The starting design is a nanobody lying across the helices and an exposed strand of an RloB domain-containing protein from Vibrionaceae.

Target: MGKDNIFHKLKAKANRSKKRAHEKKEPYPKFLIVCEDTVSGYHYLIEAVRHFRLSTANFSIVGLGQDPLDIVRDAERRFNEEKKSHKPDFERVFCVFDKDNHARYYNAISKVDSINKSIGYDAPIFTAITSIPCFEIWLILHFEYTTKLYTDQERKTASNQVVKDLTGFIKNYDKSNKTALKDTIQLLPSAITNAQRLCTYCEKNNSESPATKMHELMTFISSLK

Starting nanobody: QVQLQESGGGLVQAGGSLRLSCTTSGFTSKIQIVSWFRQAPGEEREFVGAIYVPIDDTDYADSVKGRFTISRDNAKNTFYLQMNSLKTEDTAVYYCAANDRSTIQVGDEDQYDYWGQGTQVTVSS

This is the structural model for those sequences.
């Protein structure tokens, strides 16, 4: 079964769940997101799923106060536990984390690759949804395309500088923000285009930062509508 | 073996206050959401409020907003429902519910894997 057939199947099942009260259906497709427990990032993902009315799809969103490798390990444990149960498997697993200053960032990426090889499916089940230096670069890309390099400075981390620049677009933004989806959703097509441009820039210039893969997750979530 | 146990119910006069506790045990994964529901006699169970444990954020039903507050102990095994300015229509069996994964529809009782046995709250006029 091809990747396109899988997506069409998932979309059809999600739409059918809107009629659940009057029909018996096969189990809905299940997806797992494991992310950091920042208020802004966690709340954004909750609101994204709500916005696209995916409440009839079986999304599980888990927030952890742990580093990138622990996020991936927790996601793997949950995938394996569900696989051993009588419940349907998770069909996609998204590990969402920032590079920031995490020592085990690259270990987390390697672990995702290792898990996918171990599972042995035609298409990868686990996806690392990364942002460099942090999630807020994705929010900036809603408002403008930028390749600005953020590096740690004497009294400000690269992430603090991204958040500061974001306040020019979202007044009084900080990591406790709960309105980021609402403030940015109308600009989502621009953000996706800008994130794709940034990925191309990084490849062409052999650059790792700034970067985000949040557009891959948001494209997935929005396509299930 | 996951267990949730409510306590703190009882009889209270209208305008009074009561604090319910929900003690959790047996979770091997980090709890992601704890919610309170209530059921009056002859009524369907209704959502009261929830706490998103990873970010300590709360959400409440309109009927209790401003009067009820959900909090947690620093030990992270007990959750509280502080009920102030109680009314007779708050009379119900109160249940806590939880899971180790976040749900998108916190008011849908089918989204919760684990439930307590309930504790009676009676508000007299």
């Amino acid at each position: 079964m091809g990747k396109d057939n899988i997506f069409h199947k998932l979309k059809a099942k999600a739409n059918r769940s809107k009629k659940r009260a009057h029909e018996k259906k096969e189990p809905y497709p299940k997806f797992l997101i494991v992310c950091e427990d920042t208020v802004s990032g966690y709340h954004y993902l909750i609101e994204a799923v709500r916005h696209f009315r995916l409440s009839t799809a079986n999304f599980s969103i888990v927030g952890l106060g742990q580093d990138p490798l622990d996020i991936v390990r927790d996601a793997e444990r949950r995938f394996n536990e569900e696989k051993k149960s009588h419940k349907p498997d998770f069909e996609r697993v998204f590990c969402v984390f920032d590079k920031d200053n995490h020592a085990r960032y690259y270990n987390a990426i390697s672990k995702v690759d290792s898990i996918n090889k171990s599972i042995g499916y035609d298409a990868p089940i686990f996806t690392a949804i990364t942002s460099i230096p942090c999630f807020e670069i994705w929010l900036i890309l809603h408002f403008e395309y930028t390749t600005k390099l953020y590096t740690d400075q004497e009294r400000k981390t690269a992430s603090n500088q991204v958040v500061k620049d974001l306040t020019g677009f979202i007044k009084n933004y900080d990591k406790s923000n709960k309105t980021a989806l609402k403030d940015t959703i109308q600009l989502l097509p621009s953000a996706i285009t800008n994130a794709q441009r940034l990925c191309t820039y990084c490849e062409k210039n052999n650059s790792e930062s700034p970067a985000t893969k949040m557009h891959e997750l948001m494209t997935f979530i929005s396509s299930l509508k | 073996q996951v267990q949730l146990q409510e306590s703190g119910g009882g009889l209270v006069q209208a305008g009074g206050s009561l604090r319910l506790s929900c003690t959790t045990s047996g979770f091997t994964s980090k709890i992601q959401i704890v919610s309170w529901f209530r059921q009056a006699p002859g009524e369907e169970r209704e959502f009261v409020g929830a706490i998103y444990v990873p970010i300590d954020d709360t959400d409440y039903a309109d009927s209790v907003k401003g009067r009820f507050t959900i909090s947690r102990d620093n030990a992270k095994n007990t959750f509280y429902l502080q009920m102030n300015s109680l009314k007779t229509e708050d009379t119900a069996v109160y249940y806590c519910a939880a899971n180790d994964r976040s749900t998108i529809q916190v008011g849908d009782e089918d989204q919760y894997d684990y439930w307590g046995q309930g504790t009676q709250v009676t508000v007299s006029s």

All structures and outcomes here are computed, not measured. Numbering is sequential along each chain, not by an antibody scheme.

The binder's CDR1 reaches target Val62, Gly63 and Arg77, its CDR2 gathers around target Tyr42, and its CDR3 pairs backbone to backbone with target Ile61. Throughout, mutated residues are the binder's, and their contact partners are the target's. The parent sequence is the best design so far.

Trial 1. Tyr52 touches Tyr42 and hydrogen-bonds to Arg50, Pro54 rests on Tyr42 and Gly63, and Gln111 has no lasting partner. Which way, if any, do Tyr52 to Phe, Pro54 to Lys and Gln111 to Asn move predicted binding?

Result: It stays about level, so the parent stands. In a shifted pose, Phe52 meets Ile46 and Arg50, Lys54 forms a salt bridge with Asp37, and Asn111 grazes Asn58. New like-charge pairings elsewhere may offset that bridge.

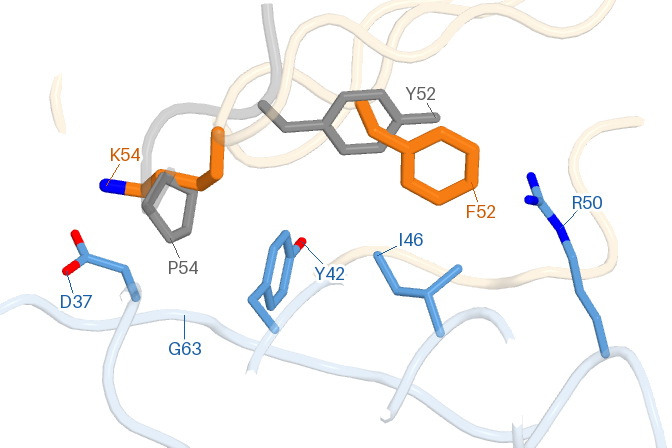
Pro54 to Lys and Tyr52 to Phe (old side chains gray, new orange) with target Asp37, Tyr42, Ile46 and Arg50 (blue). Dashes in these pictures mark polar contacts in a single prediction; some don't hold up in repeat predictions, and the text doesn't count them.

Trial 2. Pro54 sits on Tyr42, Asp57 pairs with Lys178, and Ser102 hydrogen-bonds to Tyr42 and Ile61. Is the prediction for Pro54 to Gln, Asp57 to Gly and Ser102 to Asp better, worse or a tie?

Result: Far worse, with no reliable pose. Losing a salt bridge while pressing a charge against the target strand could explain it.

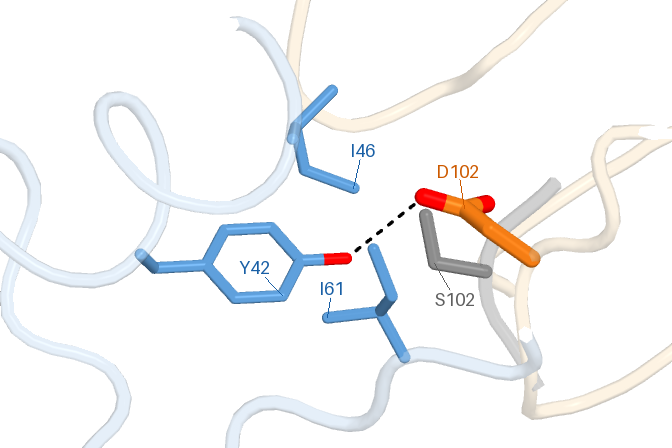
Ser102 to Asp, with target Tyr42, Ile46 and Ile61.

Trial 3. Ser29 hydrogen-bonds to Arg77, while Pro54 and Ile55 cover Tyr42. Do Ser29 to Pro, Pro54 to Gln and Ile55 to Arg strengthen predicted binding?

Result: No, it weakens. The nanobody docks differently, with Pro29 free, Gln54 on Gly168 and Arg55 paired with Asp165. Two polar replacements probably suit the original hydrophobic patch poorly.

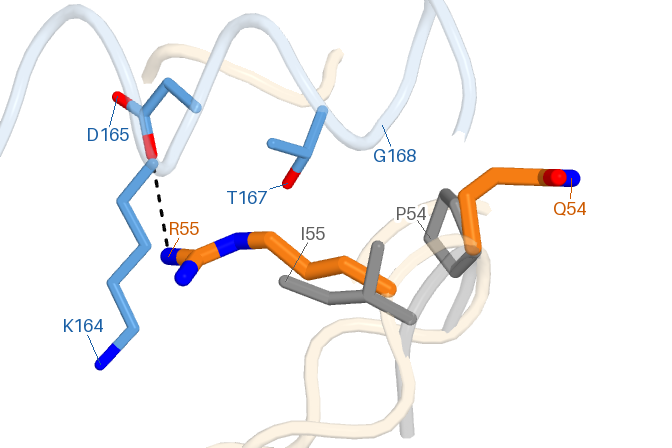
Ile55 to Arg and Pro54 to Gln, superposed, with target Lys164, Asp165 and Gly168.

Trial 4. Gln32 contacts Val62 and Gly63, Arg101 contacts Ser60 and Glu82, and Ile104 nestles against Val49, Arg50 and Ile61. Are Gln32 to Tyr, Arg101 to Leu and Ile104 to Gln a predicted gain, a loss or neutral?

Result: A loss. In a different pose, Tyr32 meets Ile46, Leu101 covers Ser60 and Val62, and Gln104 only brushes Val49 and Ala57. A hydrophobic anchor at 104 may be missed.

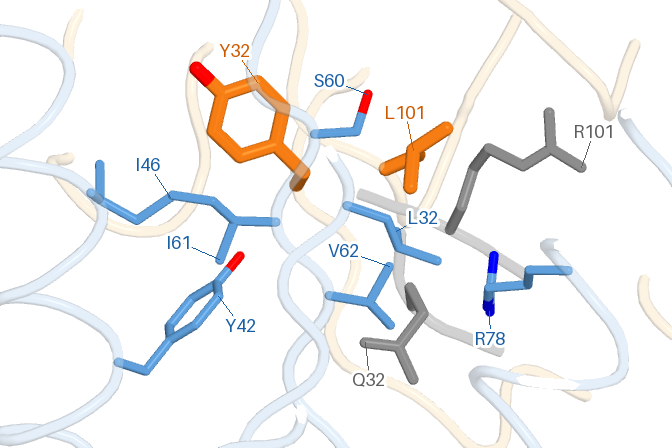
Arg101 to Leu and Gln32 to Tyr, with target Ile46, Ser60 and Val62.

Trial 5. Asp57 pairs with Lys178 and Arg101 with Glu82, while the backbone of Asp100 bonds to Arg78. Should we expect Asp57 to Ser, Asp100 to Trp and Arg101 to Thr to keep, gain or lose binding?

Result: Likely to lose it heavily. No dependable pose emerges, perhaps because two salt bridges go as a bulky ring arrives.

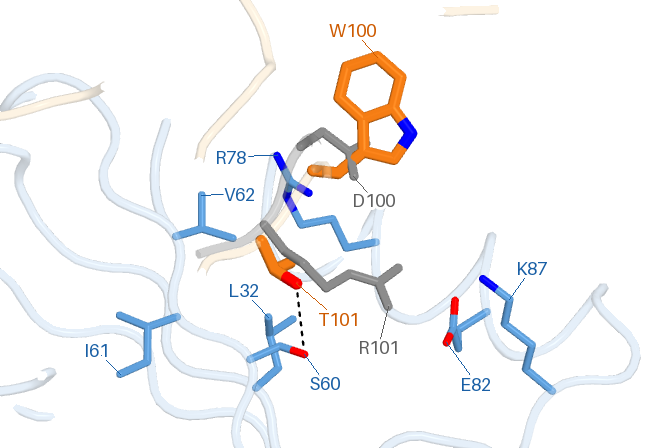
Arg101 to Thr and Asp100 to Trp, with target Ser60, Arg78 and Glu82.

Trial 6. Ser29 bonds to Arg77, Ile55 lies on Val39 and Tyr42, and Ile104 on Val49, Arg50 and Ile61. Where do Ser29 to Pro, Ile55 to Pro and Ile104 to Trp send predicted binding?

Result: Sharply downward, with placement uncertain. The prolines may distort their loops, or tryptophan may overfill its niche.

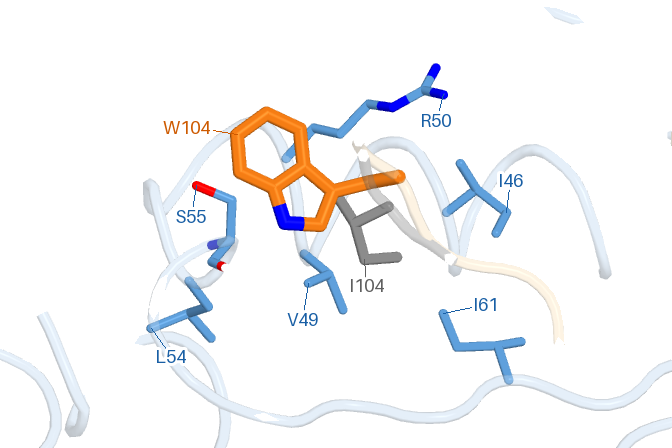
Ile104 to Trp, laid onto the parent's pose, with target Val49, Arg50 and Ile61.

Trial 7. Ile55 touches Val39 and Tyr42, and Asp100 touches Arg78. Is Ile55 to Trp with Asp100 to Gln predicted to be better, worse or tied?

Result: Far worse, without a credible pose. Crowding at 55 and the loss of a negative charge near target Arg78 are both plausible causes.

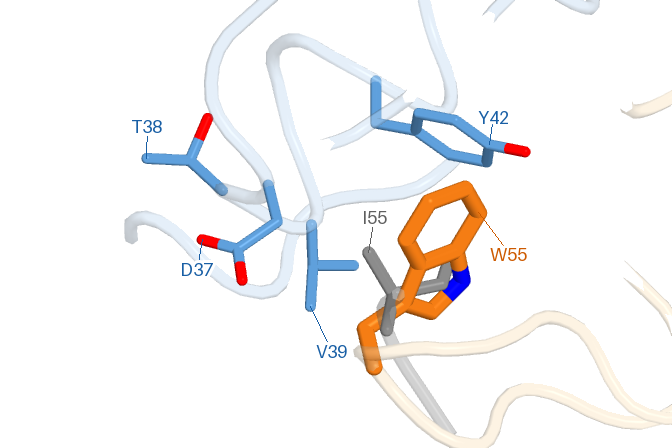
Ile55 to Trp, laid onto the parent's pose, with target Val39 and Tyr42.

Trial 8. Ser29 bonds to Arg77, and Gly107 has no regular partner. Do Ser29 to Glu and Gly107 to Asp strengthen modelled binding?

Result: Yes, and both enter the parent sequence. Neither holds a target residue, but binder Asp100 gains a salt bridge with Arg78. Extra negative charge may suit this basic surface, though direct contacts do not explain the gain.

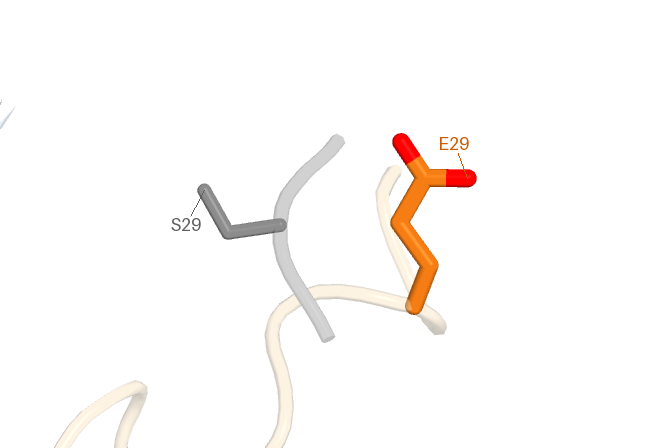
Ser29 to Glu, superposed, with no target residue near enough to draw.

Trial 9. Gln32 contacts Val62 and Gly63, Ile55 now covers Val39, Tyr42 and His43, and Asp113 pairs with Lys87. Would you call Gln32 to Tyr, Ile55 to Met and Asp113 to Lys a predicted gain, a loss or neutral?

Result: A large loss, with the pose unresolved. Tyrosine may not reproduce glutamine's hydrogen bond, and Lys113 could repel target Lys87.

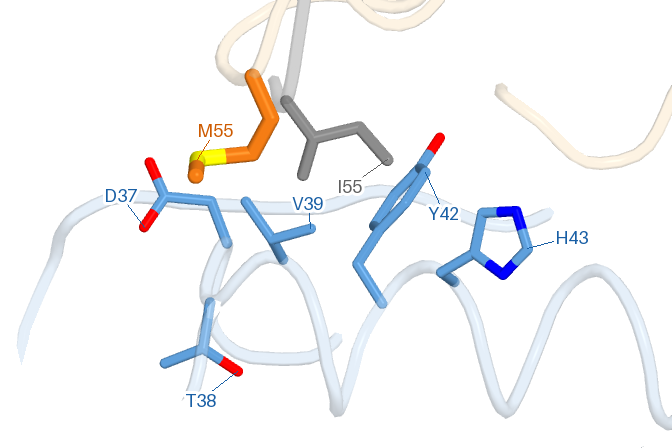
Ile55 to Met, laid onto the parent's pose, with target Val39, Tyr42 and His43.

Trial 10. Gln32 bonds to Gly63's backbone, and Arg101 touches Ser60 and Glu82. Are Gln32 to Trp and Arg101 to Asp expected to keep, gain or lose binding?

Result: Likely to lose a great deal, and no trustworthy pose appears. All three variants with a ring at 32 fare badly, suggesting a poor fit, although none isolates that mutation.

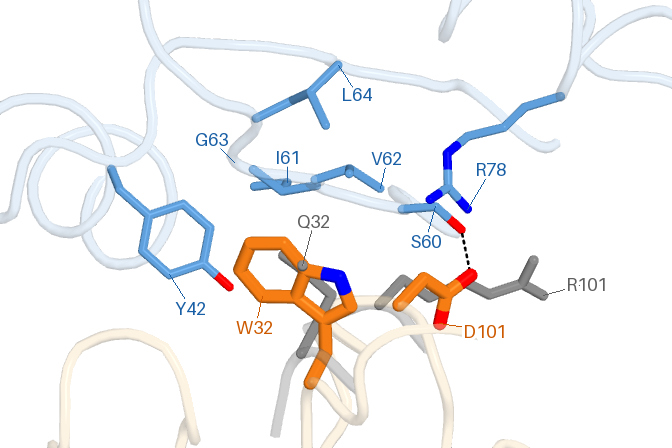
Arg101 to Asp and Gln32 to Trp, with target Ser60, Val62 and Gly63.

Trial 11. Tyr52 hydrogen-bonds to Arg50, Ser102 bonds to Tyr42 and Ile61, and Gln105 skims Arg53. In what direction do Tyr52 to Phe, Ser102 to Ala and Gln105 to Ala move predicted binding?

Result: Upward, and all three carry forward. Phe52 still lies against Tyr42 and Ile46, Ala102 keeps the backbone bond to Ile61, and Ala105 is free. Both hydroxyls seem dispensable, perhaps because their surroundings are largely nonpolar.

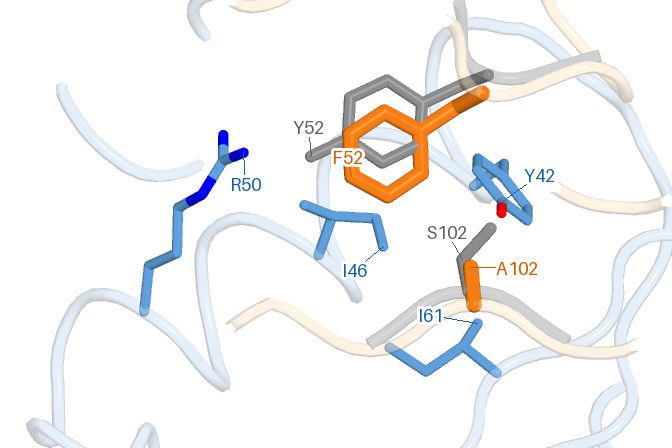
Ser102 to Ala and Tyr52 to Phe, with target Tyr42, Ile46, Arg50 and Ile61.

Trial 12. Arg101 touches Ser60 and Glu82, Ala102 pairs with Ile61, and Thr103 grazes Phe59 and Ser60. Do Arg101 to Tyr, Ala102 to His and Thr103 to Tyr give a better, worse or tied prediction?

Result: Far worse, with no convincing placement. Three consecutive rings may keep the loop off the target strand.

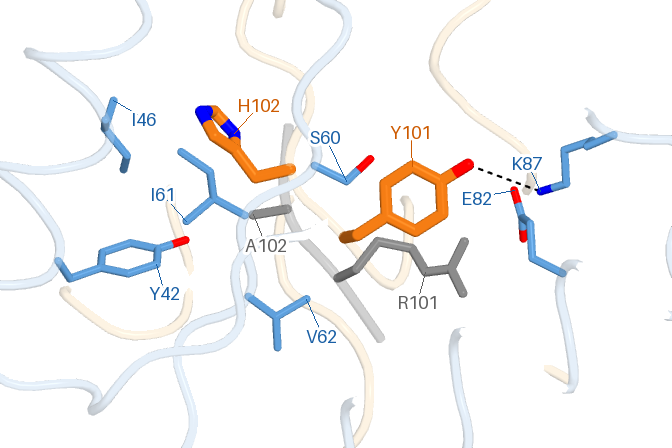
Arg101 to Tyr and Ala102 to His, with target Tyr42, Ser60 and Ile61.

Trial 13. Ile33 has no stable contact, and Pro54 rests on Tyr42 and Gly63. Arg101 pairs with Glu82 but sits near target Lys30, Arg78 and Lys87. Do Ile33 to Leu, Pro54 to Leu and Arg101 to Phe strengthen predicted binding?

Result: Yes, and all three join the parent sequence. The pose shifts: Leu54 covers Tyr42 and Gly63, Phe101 lies on Ser60, and Leu33 has no partner. Binder Ile55 gains a backbone bond to Lys178, while binder Phe52 leaves Tyr42. Relieving repulsion at 101 may outweigh the lost salt bridge, but the credit cannot be divided.

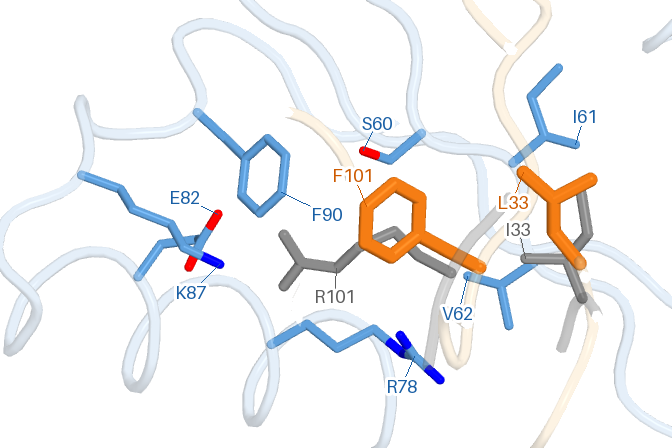
Arg101 to Phe and Ile33 to Leu, with target Ser60, Arg78, Glu82 and Lys87.

Trial 14. Leu54 touches Tyr42 and Gly63, Phe101 touches Ser60, and Ala102 pairs with Ile61. Are Leu54 to Pro, Phe101 to Arg and Ala102 to Val a computed gain, a loss or neutral?

Result: A large loss. The pose shifts, Pro54 reaches only Tyr42, and Arg101 faces Arg78 and Lys87 without its former salt bridge. Val102 keeps the backbone bond, so repulsion or valine's branched bulk may be responsible.

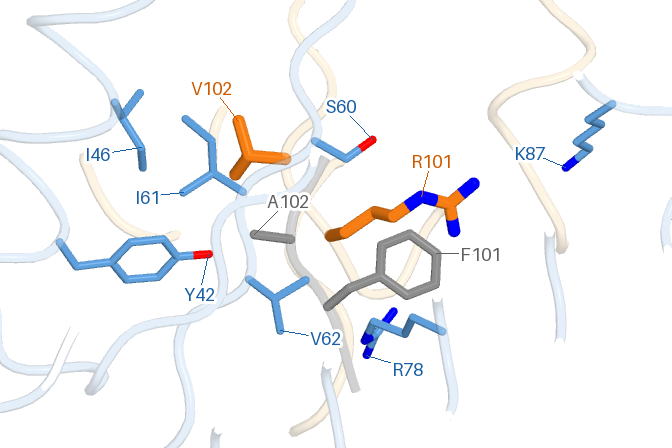
Phe101 to Arg and Ala102 to Val, with target Ser60, Ile61, Arg78 and Lys87.

Trial 15. Leu54 covers Tyr42 and Gly63, and Asp100 holds Arg78. Should we expect Leu54 to Tyr and Asp100 to Glu to keep, gain or lose binding?

Result: Likely to lose much of it. Glu100 retains both bonds to Arg78, and Tyr54 meets Asp37 and Tyr42 in a shifted pose. Binder Asp57 trades His43 and Lys178 for Arg50, suggesting that the larger ring displaces CDR2.

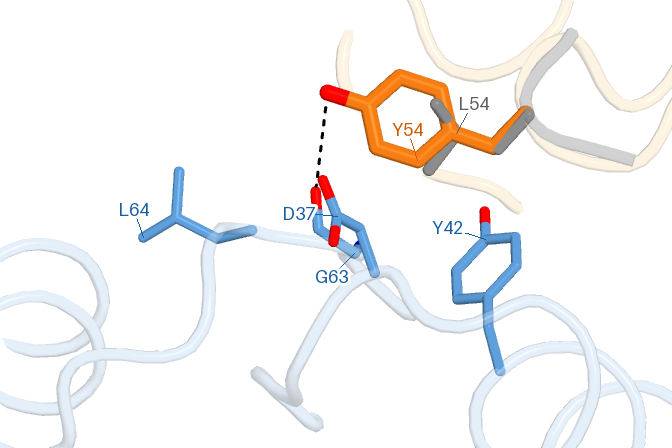
Leu54 to Tyr, with target Asp37, Tyr42 and Gly63.

Trial 16. Glu109 has no consistent partner, and Asp113 pairs with Lys87. Which way, if any, do Glu109 to Ile and Asp113 to Gln move predicted binding?

Result: It stays roughly put, and the parent stands. Neither new residue engages the target, and binder Ile55 slips off Val39. The salt bridge seems to contribute little.

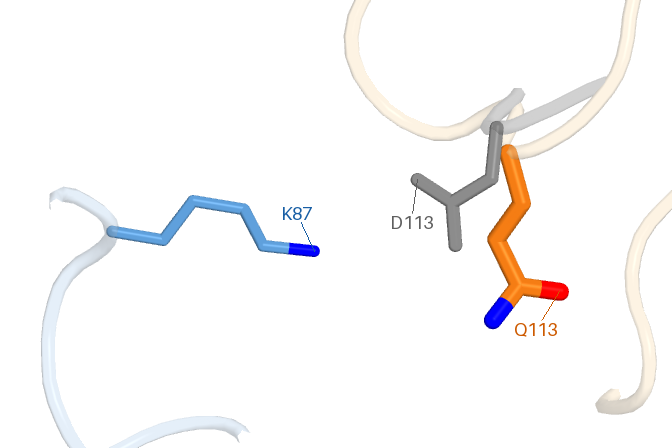
Asp113 to Gln, with target Lys87.

The best design comes from trial 13 and is predicted to bind far better than the start, in a confidently modelled pose. It carries Ser29 to Glu, Ile33 to Leu, Tyr52 to Phe, Pro54 to Leu, Arg101 to Phe, Ser102 to Ala, Gln105 to Ala and Gly107 to Asp.

Final nanobody: QVQLQESGGGLVQAGGSLRLSCTTSGFTEKIQLVSWFRQAPGEEREFVGAIFVLIDDTDYADSVKGRFTISRDNAKNTFYLQMNSLKTEDTAVYYCAANDFATIAVDDEDQYDYWGQGTQVTVSS

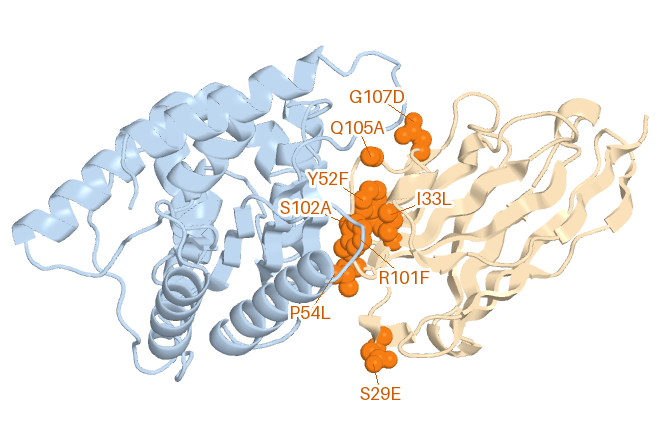
The final complex, target pale blue and binder pale orange, with side chains that differ from the start as orange spheres.

So what does this target want? The predictions favor hydrophobic binder residues at the center: Phe52 on Ile46, Leu54 and Ile55 around Tyr42, Phe101 on Ser60, and Ile104 against Val49 and Arg50. They favor a small side chain at 102, whose backbone pairs with target Ile61. Polar support comes from binder Gln32 bonding to Gly63, Asp57 to Lys178 and Asp100 to Arg78.

Because the mutations come in groups, the cautions are inferences: avoid rings at 32, aromatic bulk at 54, 55 and 104, anything larger than serine at 102, and a charge at 101.